Side-chain changes in a minibinder against peroxiredoxin

The target is a peroxiredoxin from Bacilli: METDGLKLSTKWQGDFVFEAIGQGGHRLRMDAHPGVGNDQGLLPMQALLGSLAGCVGMDVVMILRARMKDVRSIEIVTEGDKRRNPPKEFLAITVTFIVEGDIDKEKVWHAIEVSEEKYCPVAHSLKADVTYKLVLNGEEAGAK

The starting minibinder is: VSKLDRVQEKLADIDDDEAEEYGEELLYAMRSGDREALDEVVDAAINLDLEGARRVVERLKRQ

The predicted pose of the binder on its target:
Amino acid sequence: METDGLKLSTKWQGDFVFEAIGQGGHRLRMDAHPGVGNDQGLLPMQALLGSLAGCVGMDVVMILRARMKDVRSIEIVTEGDKRRNPPKEFLAITVTFIVEGDIDKEKVWHAIEVSEEKYCPVAHSLKADVTYKLVLNGEEAGAK
Amino acid sequence: VSKLDRVQEKLADIDDDEAEEYGEELLYAMRSGDREALDEVVDAAINLDLEGARRVVERLKRQ
């Protein structure tokens, strides 16, 4: 069985700060919660939420490629419910697309469904139950 | 001007359902990690050749 790999180097920067450095010198900086850390970066669990949002977001943008000139903005809010006791992994994550644009809500919702069903590798790598919502031009347009 | 910008321009005036079909072929090729296949699907989309895009993706699915 042939696999396709991805490598990332993450280096300790002192205290609780860790910084991942990817190709092209792109960076992701993490720190512990205020009180333990120094607020120098995202929590690791926030970085996980952000990677999920980016992954699904890229899928949607690609599916809707032909109509992206009609989209003014996309914001993706990710909210996770964690297990009460350690290891406190996410049990459920809600992904809300907040979209402004002159675009059909059914087309946006279908793009989200295709990403969720078939394509987002981050979502498919998670144990958590991931659910999606869409708000288009200030109006709730769907949930699943 | 990137090739994806050219895809967007070429697909602007076609039917929405057909445009979405190109989007799905592009997404599959992007997620496959096969850069050459993605370039082929992009070129097919620029030439409004949906069957060509589909053939590339079908080839990838059989790997």

None of these binders has been made or tested, so every structure and every effect on binding is a computed prediction.

What does Leu26→Met, in the binder's second helix, do to the starting design? It is predicted to strengthen binding. Both side chains rest against target Met62, and binder Glu20 gains a contact with target Ile63. The unbranched, flexible methionine may fit against Met62 more comfortably. This variant becomes the baseline, the design against which further changes are judged.

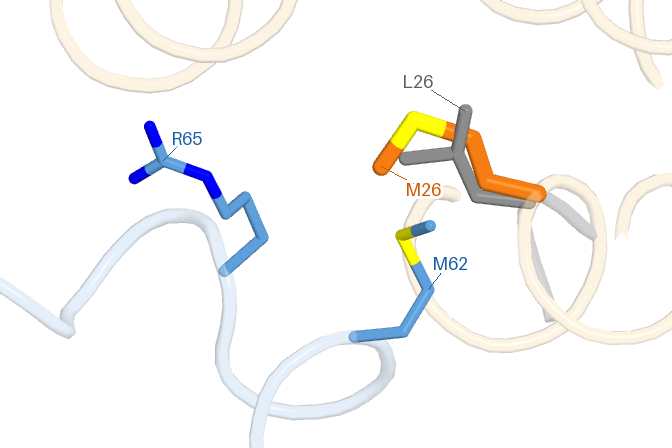
Leu26→Met beside target Met62 and Arg65, with the old side chain in gray, the new one in orange and target residues in blue. Dashes in these pictures mark polar contacts in a single prediction; the text counts only contacts that most of the models share.

How does Leu11→Met, in the binder's first helix, compare with that baseline? Predicted binding is essentially unchanged. Either residue touches target Ala66 and hydrogen-bonds through its backbone to target Arg67. A backbone bond needs no particular side chain, which may explain the tolerance. Leu11 stays.

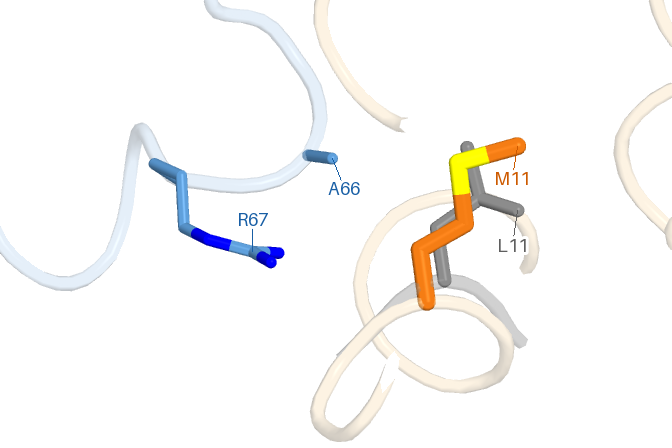
Leu11→Met with target Ala66 and Arg67.

What follows from Gly23→Tyr in the binder's second helix? Affinity is expected to fall sharply. Glycine only grazes target Met62 and Ile63, whereas tyrosine presses against target Met62, Arg65 and Ala66. New salt bridges form to target Arg67, but binder Leu4, Gln8 and Leu11 lose contacts with target Arg65, Lys69 and Ala66, respectively. The ring probably wedges the first helix away from the target, and Gly23 is kept.

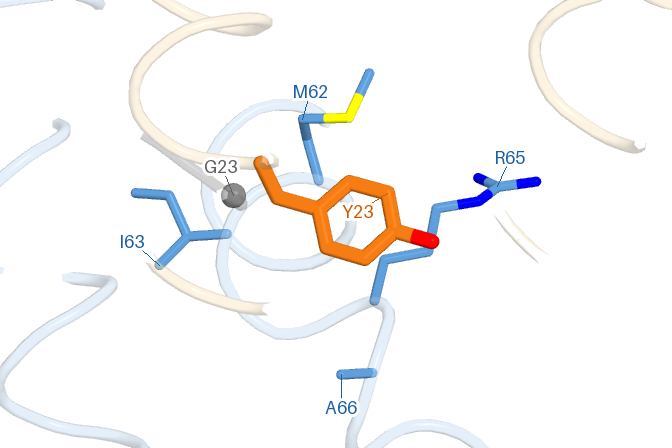
Gly23→Tyr among target Met62, Ile63, Arg65 and Ala66.

Does Asp17→Tyr, near the start of the same helix, alter the prediction? By the model, the variant is about as likely to bind as the baseline. The aspartate's salt bridge to target Lys107 disappears, and tyrosine finds no lasting partner. That charge pair seems to contribute little, as is common for salt bridges exposed to water. The baseline retains Asp17.

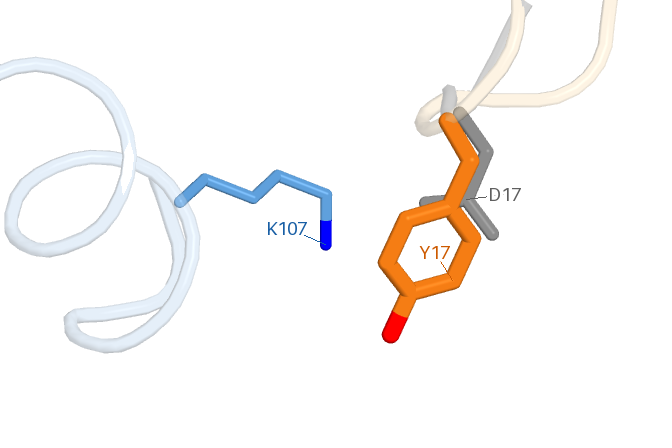
Asp17→Tyr near target Lys107.

What is the effect of Val1→Gln at the binder's N-terminus? Predicted binding is improved. Neither residue makes steady contact with the target, so the contacts do not explain the gain. Gln1 joins Met26 in the baseline.

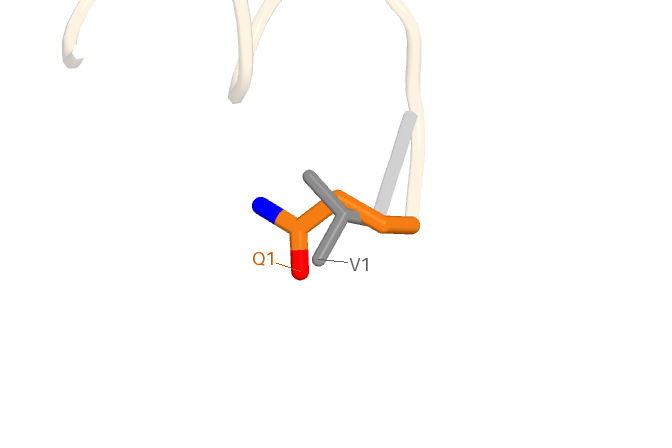
Val1→Gln, with no target residue close enough to be drawn.

How does the binder fare with Met26→Val? This change is predicted to weaken binding greatly. Valine still touches target Met62, but binder Leu4 loses its hold on target Arg65, and binder Gln8 loses a hydrogen bond to the backbone of target Lys69. Valine is short, branched at its β-carbon and less suited to helices, so it may shift how the binder sits against Met62. Met26 remains.

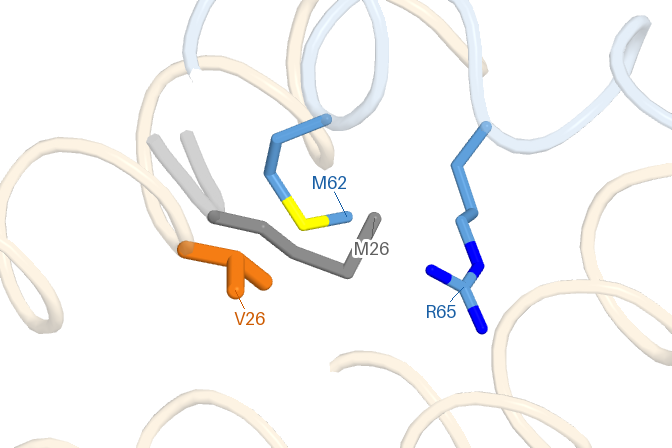
Met26→Val next to target Met62 and Arg65.

What happens with Glu20→Ile in the binder's second helix? It is expected to enhance affinity. Glutamate lies against target Ile63, while isoleucine meets target Leu64 and Lys107. Binder Glu24 also switches partners, leaving target Lys118 and Tyr119 to touch Ile63 and hydrogen-bond to His110. A compact hydrophobic group plausibly suits a site lined by leucine and the hydrocarbon stem of lysine. Ile20 is carried forward with Gln1 and Met26.

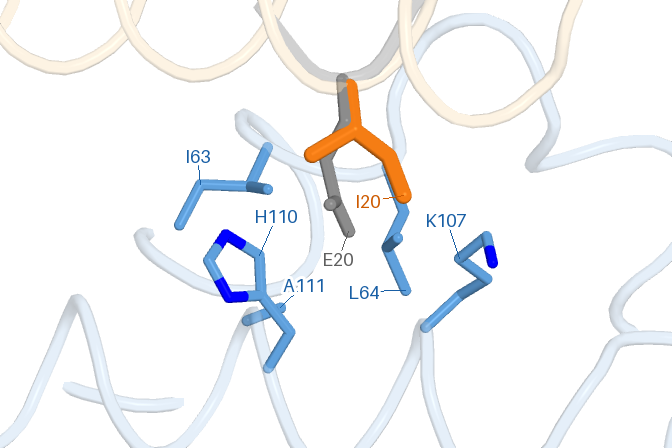
Glu20→Ile amid target Ile63, Leu64, Lys107, His110 and Ala111.

Where does Leu11→His leave the binder? Predicted binding stays about level with the baseline. Histidine preserves both the contact with target Ala66 and the backbone hydrogen bond to target Arg67. Together with the methionine trial, this suggests that quite different side chains can serve here. Leu11 is left in place.

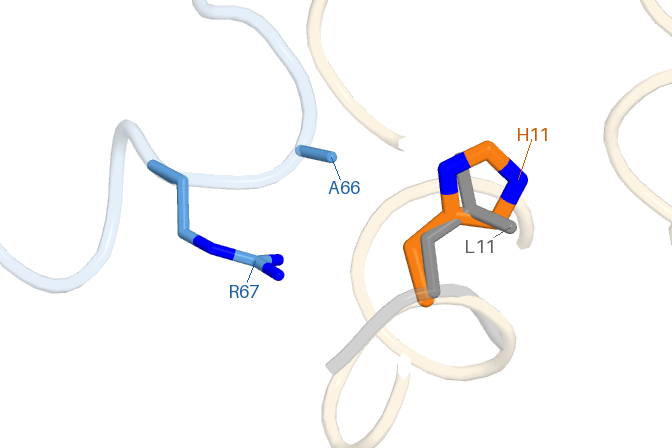
Leu11→His alongside target Ala66 and Arg67.

What does the model make of Leu4→Ala in the binder's first helix? It finds the variant much less likely to bind. Leucine spans target Met62 and Arg65, whereas alanine hardly reaches Arg65. Binder Asp5 and Gln8 also lose their polar bonds to that arginine. The leucine may both cover Met62 and hold Arg65 in position for its other partners, and it is retained.

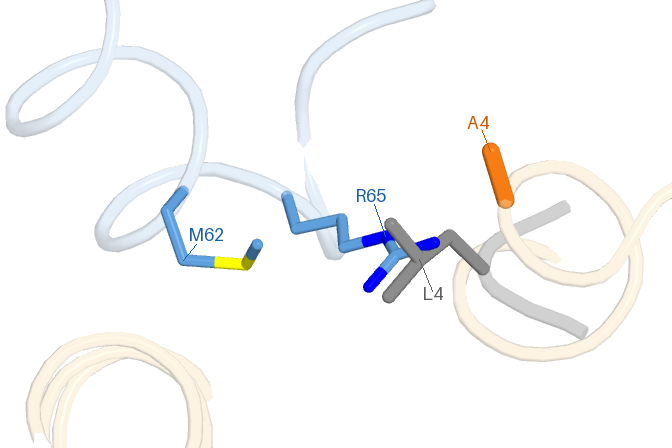
Leu4→Ala facing target Met62 and Arg65.

How does Ile20→Tyr rank against the baseline? Predicted binding is reduced. Tyrosine keeps the contacts with target Leu64 and Lys107 and extends to target Arg67. Reaching further need not mean fitting better, and a flat ring may match this site less well than a compact aliphatic group. The binder keeps Ile20.

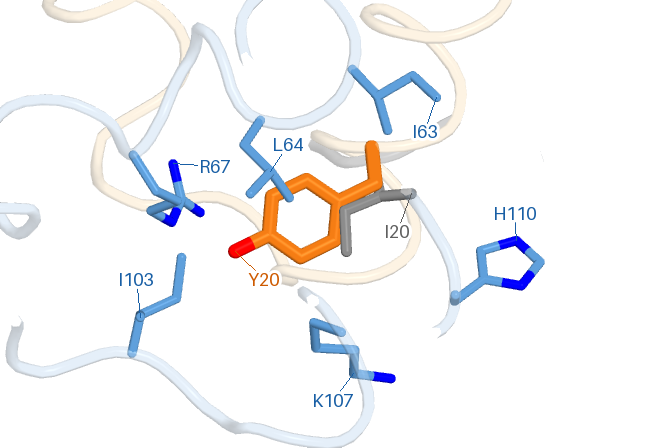
Ile20→Tyr surrounded by target Ile63, Leu64, Arg67, Ile103, Lys107 and His110.

What comes of Ile20→Trp? It is expected to reduce affinity. The indole touches target Arg67 and His110 as well as Leu64 and Lys107. Meanwhile, binder Glu24 leaves target Ile63 and His110 and returns to Lys118 and Tyr119. The large ring seems to crowd the site, reversing the rearrangement that came with isoleucine. Ile20 again stays.

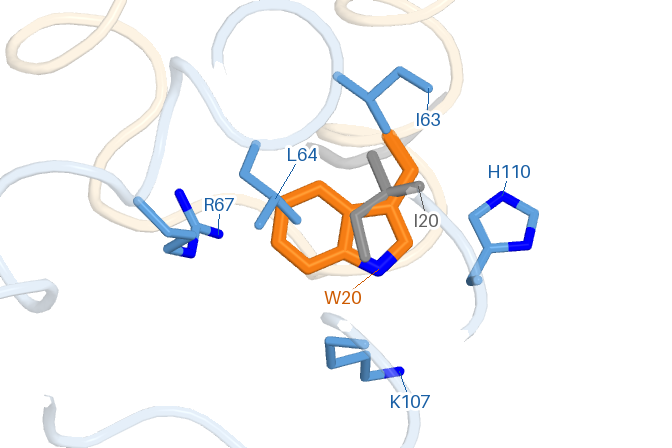
Ile20→Trp with target Ile63, Leu64, Arg67, Lys107 and His110.

What does Gln8→Leu do in the binder's first helix? It is predicted to weaken binding substantially. Glutamine lies against target Ala66 and Lys69 and hydrogen-bonds to target Arg65 and the Lys69 backbone. Leucine touches the same residues, but its side chain cannot form hydrogen bonds. It probably covers polar groups without giving them a partner, and Gln8 is kept.

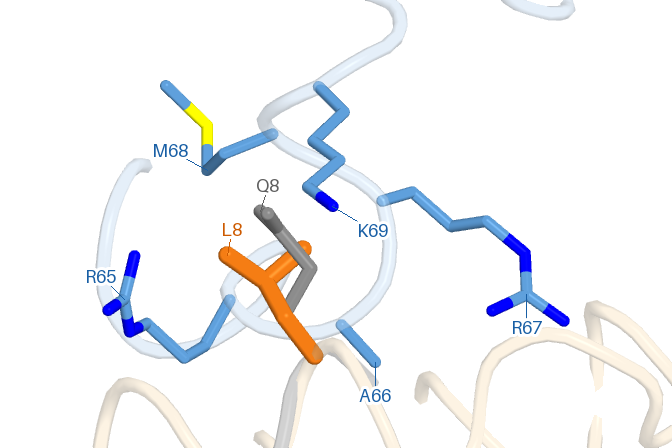
Gln8→Leu along target Arg65, Ala66, Arg67, Met68 and Lys69.

How does the binder respond to Leu4→Val? Predicted binding is greatly reduced. Valine still meets target Arg65 but no longer reaches target Met62, and the hydrogen bond from binder Gln8 to Arg65 is lost. As with alanine, hydrophobic character appears insufficient without leucine's length. The change is not adopted.

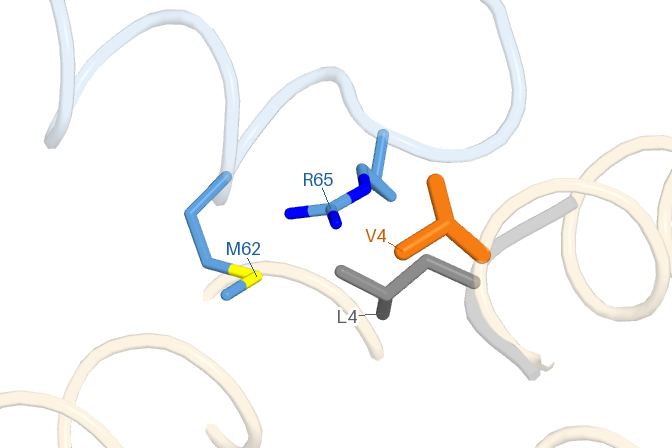
Leu4→Val beside target Met62 and Arg65.

What is the result of Met30→Ile, late in the binder's second helix? A large loss of affinity is expected. Both residues contact target Met62, but neighboring binder Arg31 loses its hydrogen bond to the backbone of target Cys55. The stiffer, branched side chain may be unable to mold itself to Met62 as methionine does. Met30 stays.

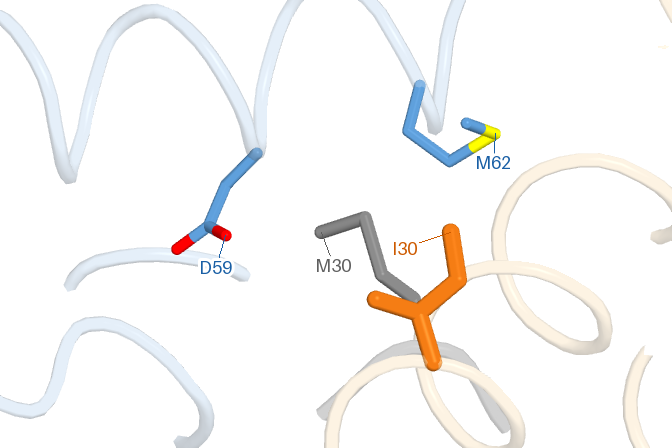
Met30→Ile near target Asp59 and Met62.

How does Ala19→Glu, in that same helix, turn out? By the model, this variant is far less likely to bind. Alanine only brushes target Ile63, Ala66 and Arg67, while glutamate presses on Ala66 and forms a salt bridge with Arg67. However, the backbones of binder Leu11 and Ile14 lose their hydrogen bonds to Arg67. The new charge pair probably displaces an arginine that is already well held. Ala19 remains.

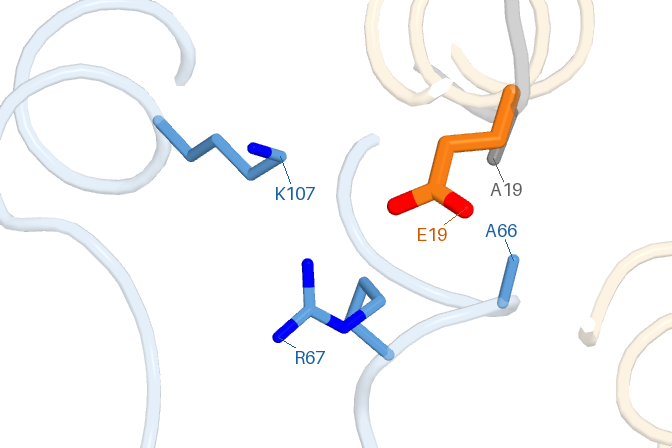
Ala19→Glu with target Ala66, Arg67 and Lys107.

What does Met26→Tyr mean for the binder? Predicted binding drops steeply. Tyrosine keeps the contact with target Met62 and adds one with target Arg65, which loses its hydrogen bond to binder Gln8. A rigid ring may fit poorly in a space that a flexible chain fills well. Met26 is retained.

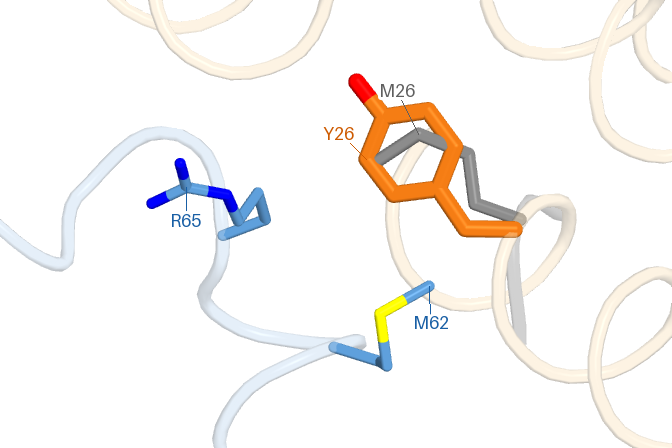
Met26→Tyr against target Met62 and Arg65.

Where does Met30→His stand relative to the baseline? It is predicted to weaken binding, though less severely than isoleucine at this position. Histidine still touches target Met62, but binder Leu4 no longer does. A rigid, polar ring seems to unsettle the hydrophobic cluster around Met62, and the baseline keeps Met30.

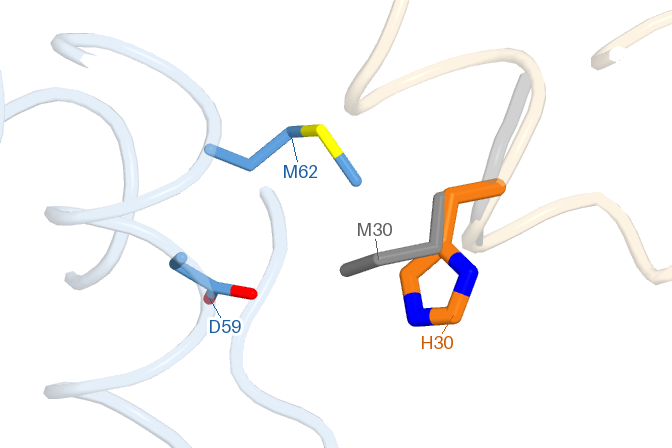
Met30→His next to target Asp59 and Met62.

What happens in the trial of Met26→Phe? Expected affinity is much lower. Like tyrosine, phenylalanine contacts target Arg65 as well as Met62, and binder Gln8 loses its bond to Arg65. Binder Glu24 also parts from target Ile63. Since both aromatic residues fare poorly, the ring is a likelier cause than tyrosine's hydroxyl. Met26 stays.

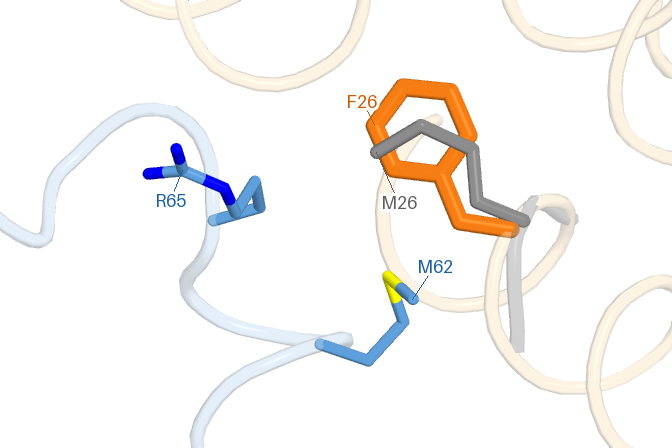
Met26→Phe alongside target Met62 and Arg65.

How does Leu4→Gly affect the binder? It is predicted to weaken binding sharply. Glycine gives up target Met62 and scarcely meets target Arg65, while binder Asp5 and Gln8 lose their bonds to Arg65. This echoes the alanine trial and again points to a need for leucine's reach, although glycine may also loosen the helix. Leu4 is kept.

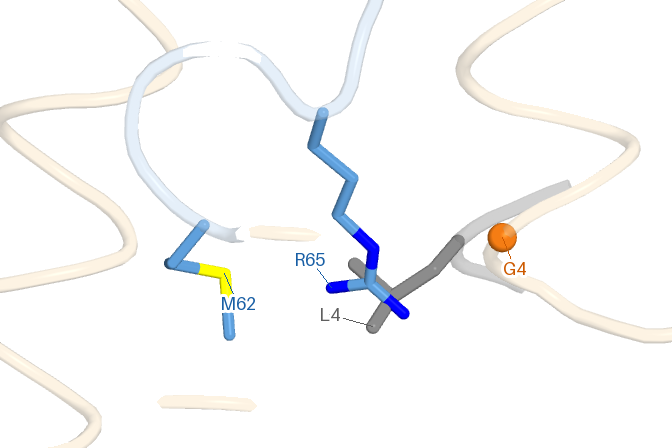
Leu4→Gly facing target Met62 and Arg65.

The best design overall carries Val1→Gln/Glu20→Ile/Leu26→Met. Its predicted binding is far better than that of the starting design, and its interface is modelled with confidence.

Its sequence is: QSKLDRVQEKLADIDDDEAIEYGEEMLYAMRSGDREALDEVVDAAINLDLEGARRVVERLKRQ

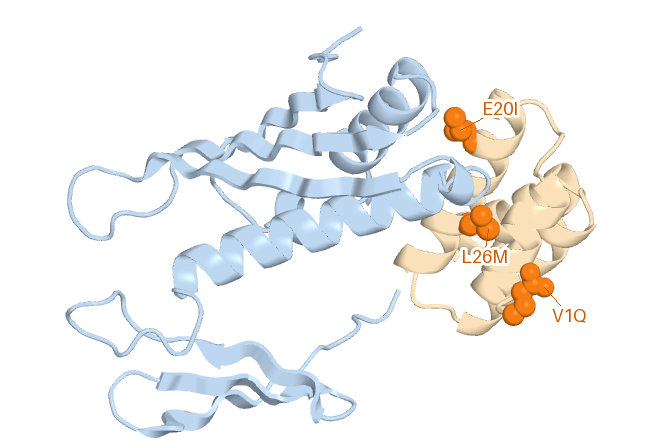
The whole final complex, with the target in pale blue, the binder in pale orange and the side chains that differ from the start as orange spheres.

For this target, the predictions favor a hydrophobic cluster around target Met62, with leucine at binder position 4 and flexible methionines at 26 and 30. They also favor a compact aliphatic residue at position 20, against target Leu64 and Lys107, and a hydrogen-bonding glutamine at 8, for target Arg65 and the Lys69 backbone. Glutamine is preferred to valine at position 1, for no reason evident in the contacts. Binder Leu27, Tyr28 and Arg31 extend the modelled interface toward target Asp59 and Tyr119, although no trial varies them, while positions 11 and 17 tolerate the replacements tried.

The predictions argue against shortening binder residue 4, placing rings or β-branched side chains at 26 or 30, using large aromatics at 20, or trading the amide at 8 for a hydrocarbon. They favor keeping positions 19 and 23 small, since the larger side chains tried there gain contacts at the expense of those already holding the target's Arg65–Arg67 loop.